# Designing a minibinder against a small heat shock protein domain

The target is an SHSP (small heat shock protein) domain-containing protein from Bacillus methanolicus. Its site joins a largely hydrophobic helical stretch to strands bearing both acidic and nonpolar side chains.

Target sequence: MADKNVQPFDIKAMEKWLENFFLDPLTSYMDEIAFRVDIFETETEIIVEALLPGYERSHLSVYVEDNVLTISANHKPNQEAYNHHTRTRKMEFPCSIINKQIHAVFQNGILEVILSKTTPGTGKNRKIAIS

Starting binder, a helical protein of 94 residues: SDPYDESAPAEQVRDMSREELRRLFGELLERFRRLQEAARSLDRELAEAIERVIRRVERHIERGEQTRRAAVAFLVVADLLEREVEVLAAEAAQ

All structures and effects on binding were computed, and none was tested experimentally. Each candidate was made from, and compared with, the parent sequence, meaning the best design up to that point.

## 1. E6Q

As a result of E6Q, in the binder's first helix, predicted affinity held about steady. Glu6 had rested against the target's Phe21, while glutamine only grazed Phe21 and Trp17. The position seemed to contribute little, and the parent sequence stayed.

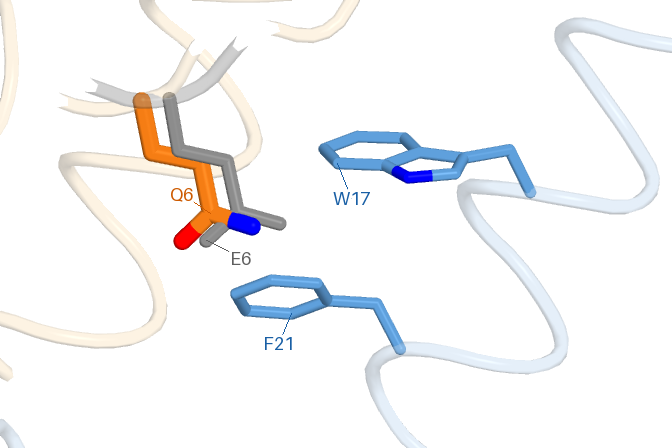
E6Q beside target Trp17 and Phe21, with the old side chain gray, the new one orange and target residues blue. The close-ups each come from a single predicted structure, whose polar contacts are dashed; the text counts only contacts that most of the models share.

## 2. R56K and R68K

Together, the R56K and R68K substitutions enhanced predicted affinity. In helix 3, Lys56 still touched target Leu18 but no longer Phe22. In helix 4, Lys68 retained packing against target Phe40 and Glu49, a backbone hydrogen bond to Glu49 and a salt bridge to Glu112, while giving up Ile47 and the Glu49 salt bridge. This candidate alone could not apportion the credit, and both edits entered the parent sequence.

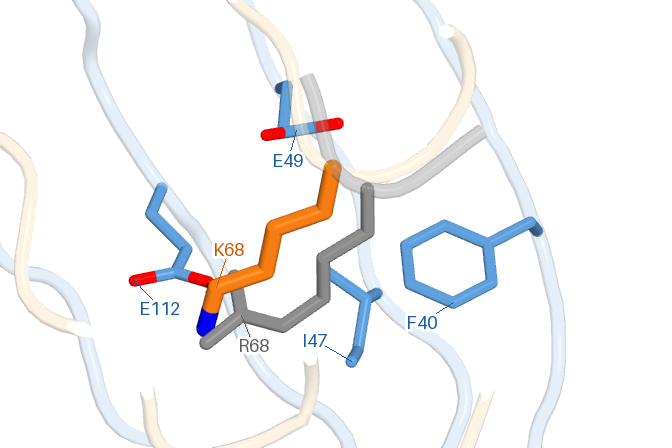
R68K with target Phe40, Ile47, Glu49 and Glu112.

## 3. Y4R and E91D

Within the binder, the Y4R and E91D changes greatly decreased modeled affinity. Tyr4, in the opening loop, had lain against target Met14 and Trp17 and hydrogen-bonded to the Met14 backbone; arginine found no stable partner. In helix 4, Asp91 lacked Glu91's proximity to target Asp3, a like charge. Losing the aromatic ring was the likelier cause, though the edits were not separated.

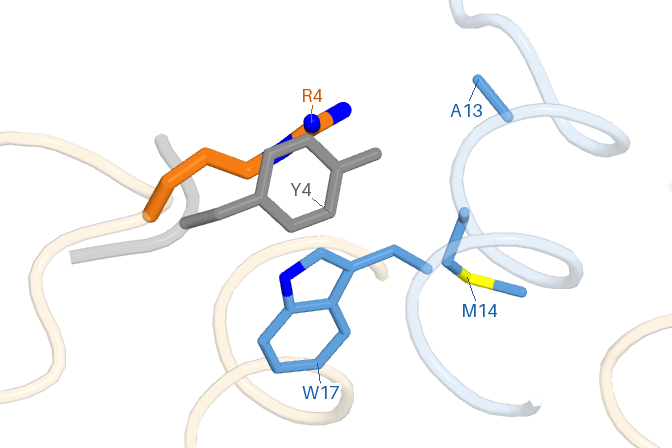
Y4R near target Ala13, Met14 and Trp17.

## 4. T67H

For the T67H variant, predicted binding deteriorated sharply. Thr67, in the loop before helix 4, had hydrogen-bonded to target Asp38 and nestled against Glu49 and Leu51. Histidine touched only Leu51 and Ile110, and binder Arg18 lost its salt bridge to target Glu49. A small hydroxyl-bearing residue apparently fitted this polar spot better than a ring.

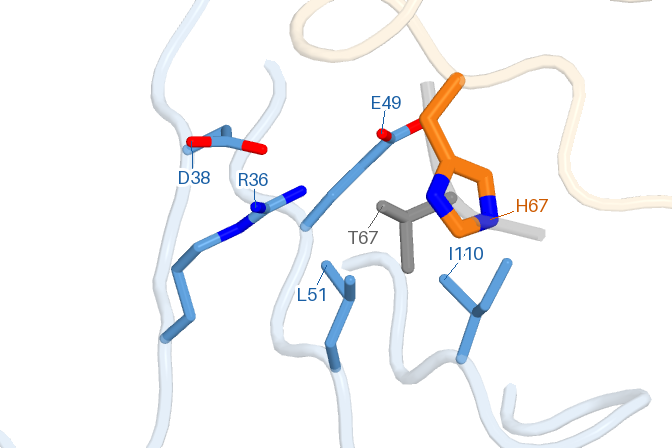
T67H among target Arg36, Asp38, Glu49, Leu51 and Ile110.

## 5. L81M

As a result of L81M, in helix 4, computed affinity decreased. Leucine had spanned target Phe9 and Met14, whereas methionine contacted only Met14. The branched side chain probably filled this hydrophobic space better.

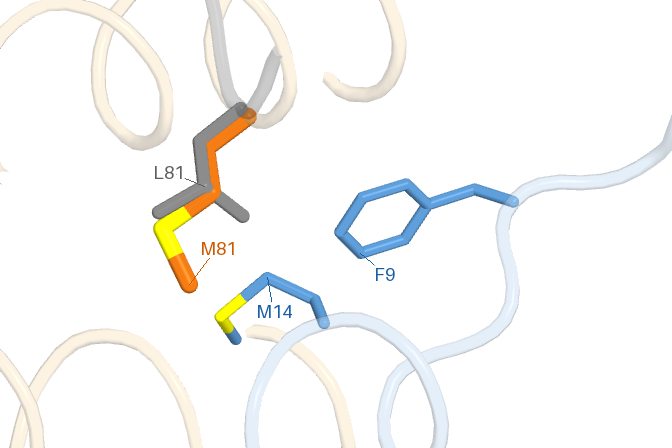
L81M with target Phe9 and Met14.

## 6. R69E

The R69E substitution, in helix 4, drastically reduced predicted affinity. Arg69 had hydrogen-bonded to the backbones of target Phe21 and Ile39 and lain against Asp38 and Phe40, linking helix and strand. The variant gave no reliable binding arrangement. Glutamate cannot donate those hydrogen bonds, and nearby acids would probably repel it.

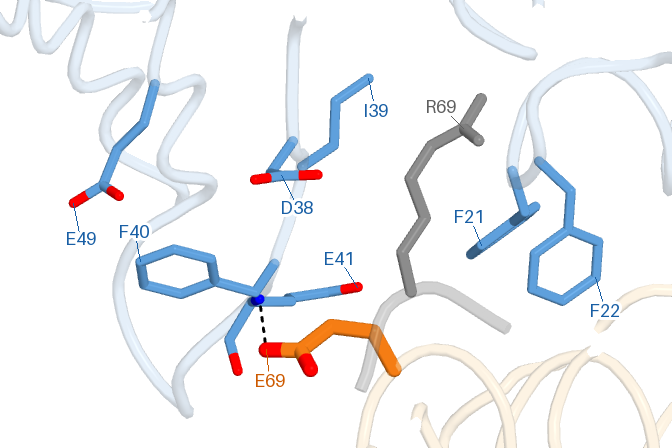
R69E with target Phe21, Phe22, Asp38, Ile39, Phe40, Glu41 and Glu49.

## 7. R18I and R69D

Within the binder, the R18I and R69D changes steeply decreased modeled affinity. Arg18, in helix 2, had formed salt bridges with target Glu49 and Glu112; isoleucine made no lasting contact. Asp69 kept only packing against target Phe21, and the binder shifted on the target. Either edit could have been responsible, since each removed positive charge facing acidic strands.

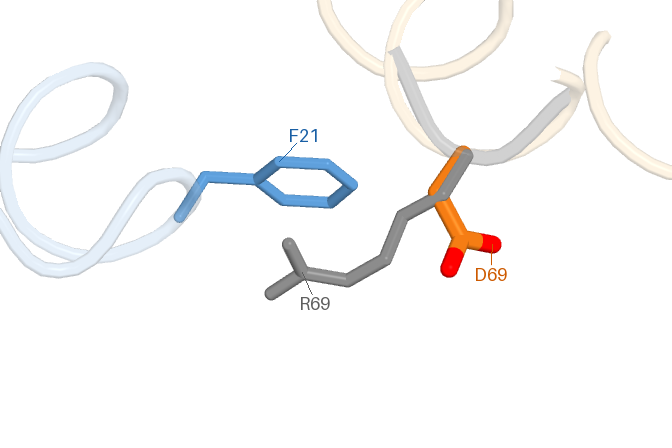
R69D near target Phe21, with the old binder superimposed on the new pose.

## 8. R18M

For the R18M variant, predicted binding deteriorated badly. Methionine still touched target Gln107 but lost Ile110 and the salt bridges to Glu49 and Glu112. Binder Arg69 gained a salt bridge to target Asp38, evidently too little to compensate. Position 18 seemed to need charge as well as length.

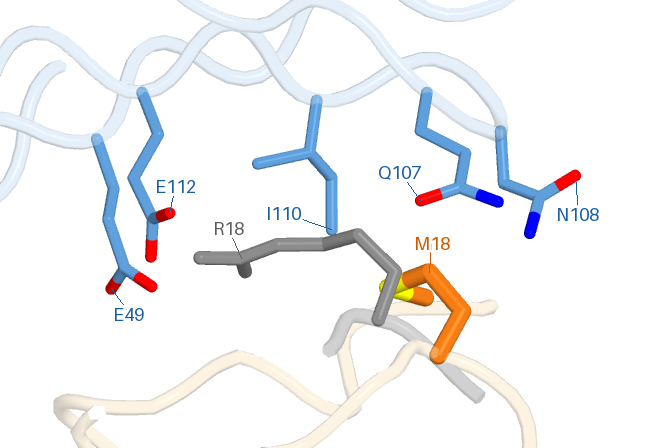
R18M with target Glu49, Gln107, Asn108, Ile110 and Glu112.

## 9. K68R

As a result of K68R, which restored the original residue, computed affinity decreased. Arginine regained target Ile47 and the Glu49 salt bridge, but binder Thr67 lost contact with target Leu51, and binder Arg14 with target Glu45. This reversal isolated a preference for lysine, perhaps because it let its neighbors settle better. A richer set of contacts at one residue did not ensure a better interface.

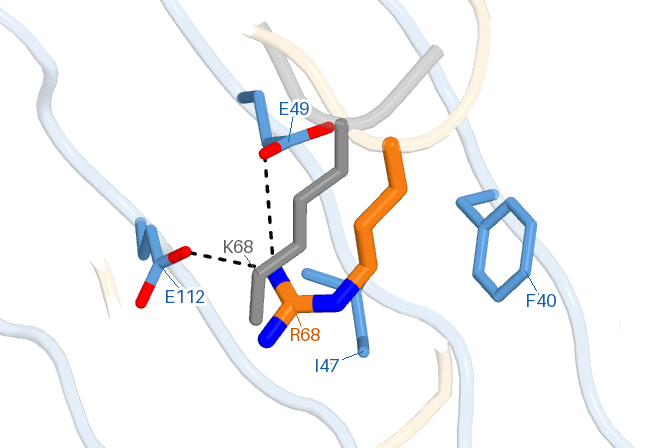
K68R with target Phe40, Ile47, Glu49 and Glu112.

## 10. E45K and F74E

Together, the E45K and F74E substitutions severely reduced predicted affinity. Binder Glu45, in helix 3, had touched target Ile11, and Phe74, in helix 4, had covered target Leu18 and Phe22. No dependable complex emerged. Placing a carboxylate on that hydrophobic patch was a plausible cause, although E45K could not be excluded.

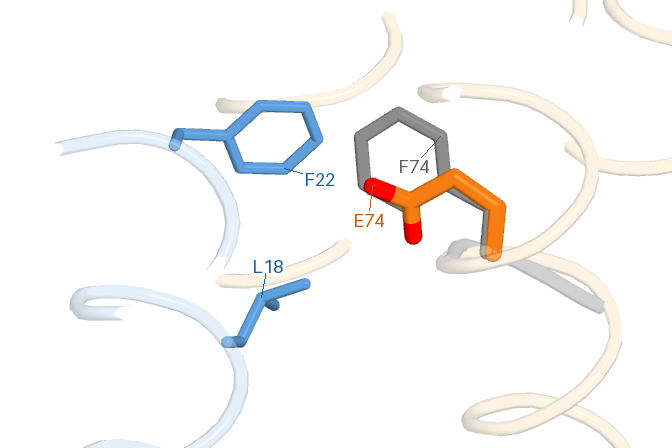
F74E near target Leu18 and Phe22, with the variant superimposed on the earlier design's pose.

## 11. A49V

Within the binder, the A49V change in helix 3 decreased modeled affinity. Alanine had just brushed target Ile11 and Glu15, and valine sat more firmly against Ile11. However, binder Thr67 lost contact with target Asp38, and binder Arg69 lost its hydrogen bond to target Ile39. The extra bulk may have nudged the binder out of place.

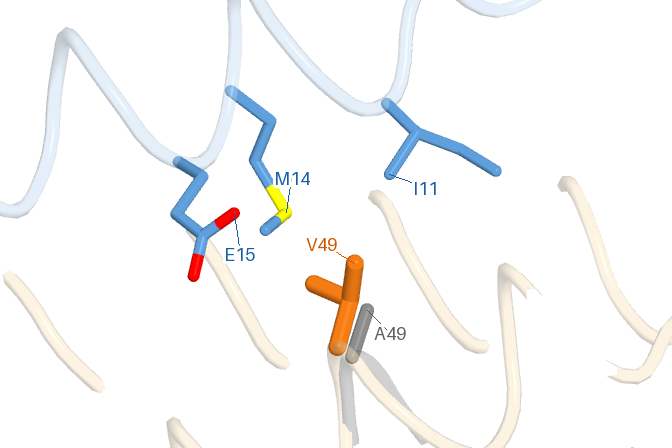
A49V with target Ile11, Met14 and Glu15.

## 12. K68A

For the K68A variant, predicted binding deteriorated markedly. Alanine scarcely reached target Phe40 and Glu49, and the Glu112 salt bridge disappeared. Lysine probably served twice over, offering its hydrocarbon stem to the ring and its charged tip to the acid.

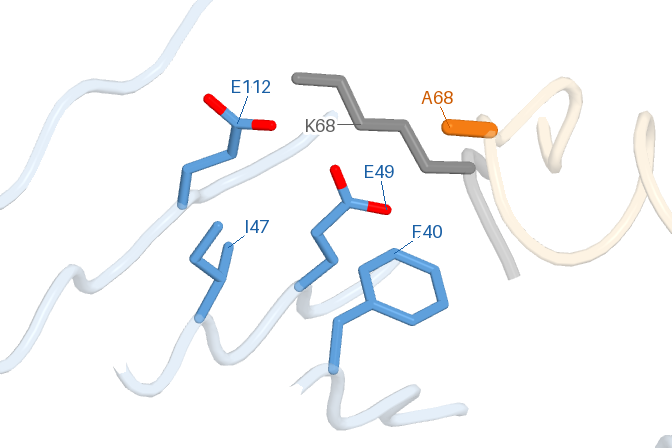
K68A with target Phe40, Ile47, Glu49 and Glu112.

## 13. A49K

As a result of A49K, computed affinity fell steeply. Alanine's light contact with target Ile11 and Glu15 gave way to a model with no trustworthy placement of the binder. Although lysine could in principle pair with Glu15, this result and the valine result suggested limited room.

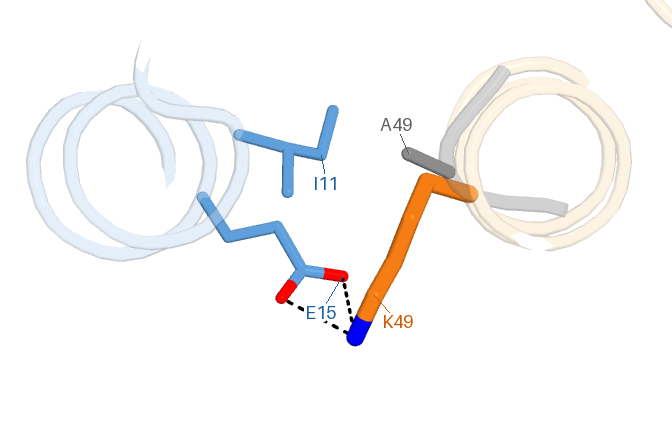
A49K near target Ile11 and Glu15.

## 14. G64A and K68E

Together, the G64A and K68E substitutions greatly reduced predicted affinity. Gly64, in the loop before helix 4, had skimmed target Leu51 and Ile110. Neither new residue held a steady contact, and the binder moved. Repulsion of Glu68 by target Glu49 and Glu112 was a reasonable explanation, but losing glycine's flexibility might also have mattered.

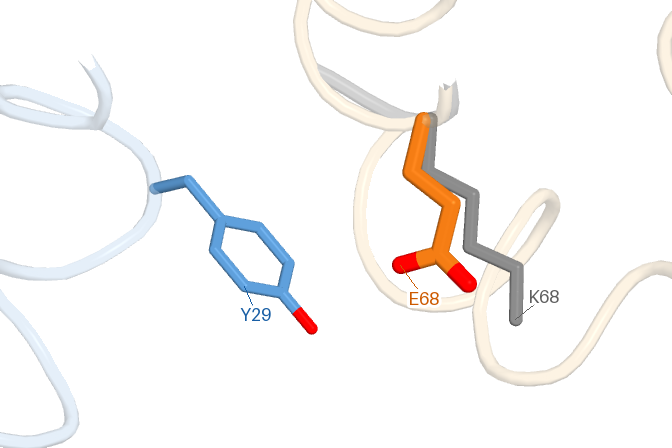
K68E with target Tyr29, the old binder superimposed on the new pose.

## 15. H60F

Within the binder, the H60F change in helix 3 increased modeled affinity. Both residues lay against target Phe22, so the contacts alone did not explain the gain. A more hydrophobic ring presumably suited that aromatic partner better. Phe60 joined the parent sequence.

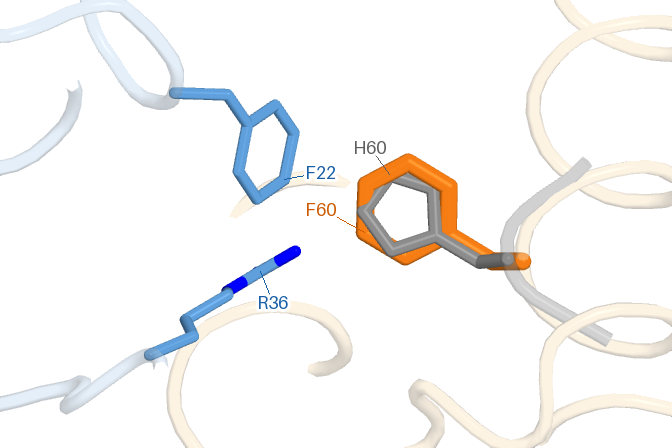
H60F with target Phe22 and Arg36.

## 16. L46Y

For the L46Y variant, predicted binding deteriorated. Like leucine, tyrosine met target Phe9 and Ile11 from helix 3, and its neighbors even gained contacts, including a salt bridge from binder Glu45 to target Lys12. The contacts left the decline unexplained.

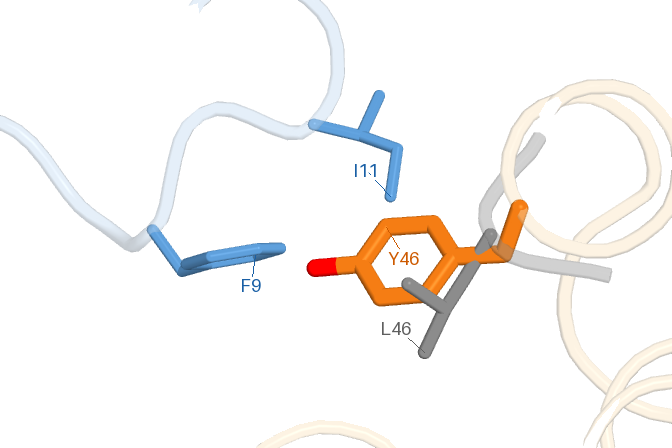
L46Y with target Phe9 and Ile11.

## 17. D15G

As a result of D15G, computed affinity increased. Asp15, in the loop after helix 1, had sat near the like-charged target Glu45. Glycine made no steady contact, but neighboring binder Arg14 now formed a salt bridge with that glutamate. Relief of repulsion probably helped, perhaps along with a more flexible loop. Gly15 was carried forward.

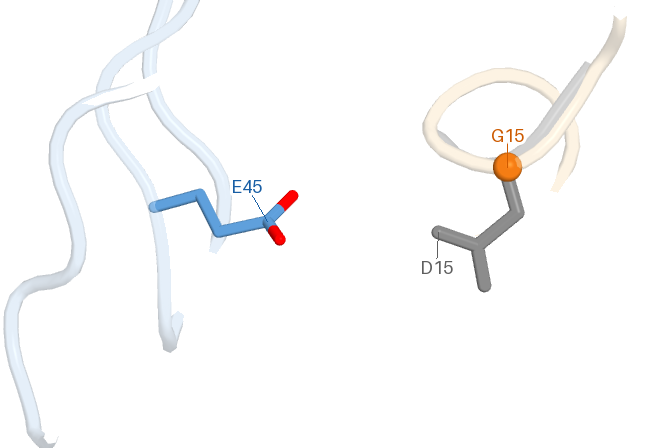
D15G near target Glu45.

## 18. E84A

The E84A substitution, in helix 4, was roughly neutral with respect to predicted affinity. Alanine touched target Phe9 as glutamate had, suggesting that the carboxylate added little. The parent sequence kept Glu84.

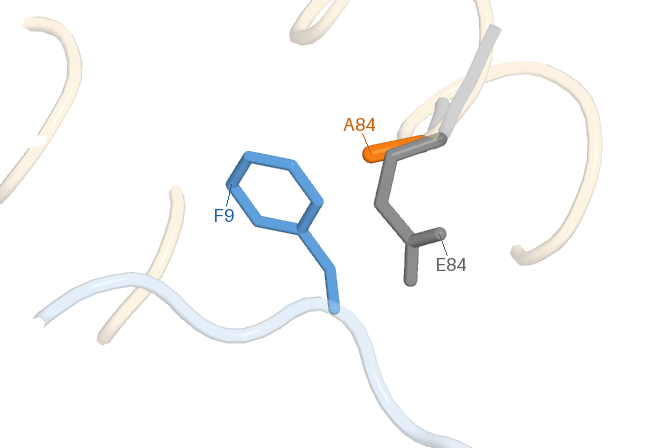
E84A beside target Phe9.

## The final design

Candidate 17 was the best overall. It carried D15G, R56K, H60F and R68K, had a confidently modeled interface, and was predicted to bind far better than the starting design.

Final sequence: SDPYDESAPAEQVRGMSREELRRLFGELLERFRRLQEAARSLDRELAEAIERVIRKVERFIERGEQTKRAAVAFLVVADLLEREVEVLAAEAAQ

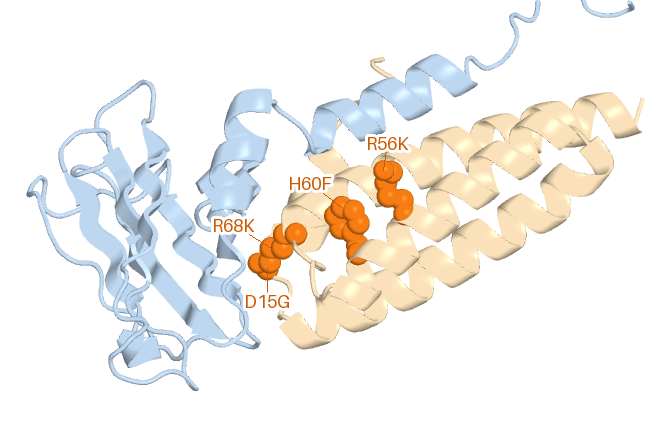
The final complex, with the target pale blue, the binder pale orange and side chains that differ from the start as orange spheres.

## What this target wants from a binder

Against the target's acidic strands, the predictions favored positive side chains on the binder: Arg18 for target Glu49 and Glu112, Lys68 for target Phe40 and Glu112, and Arg69 for hydrogen bonds to the target backbone. They also favored the small, polar Thr67 beside target Asp38, and glycine over aspartate at binder position 15.

Along the target's hydrophobic stretch, they favored Phe60 against target Phe22, and leucines at binder positions 46 and 81 around target Phe9. Binder Tyr4 and Phe74 also appeared worth keeping, though each was changed only alongside another edit. Binder positions 6 and 84 tolerated the replacements tried.

The predictions argued against removing positive charge at binder positions 18, 68 and 69, putting acids there, or adding bulk at positions 46, 49 and 67.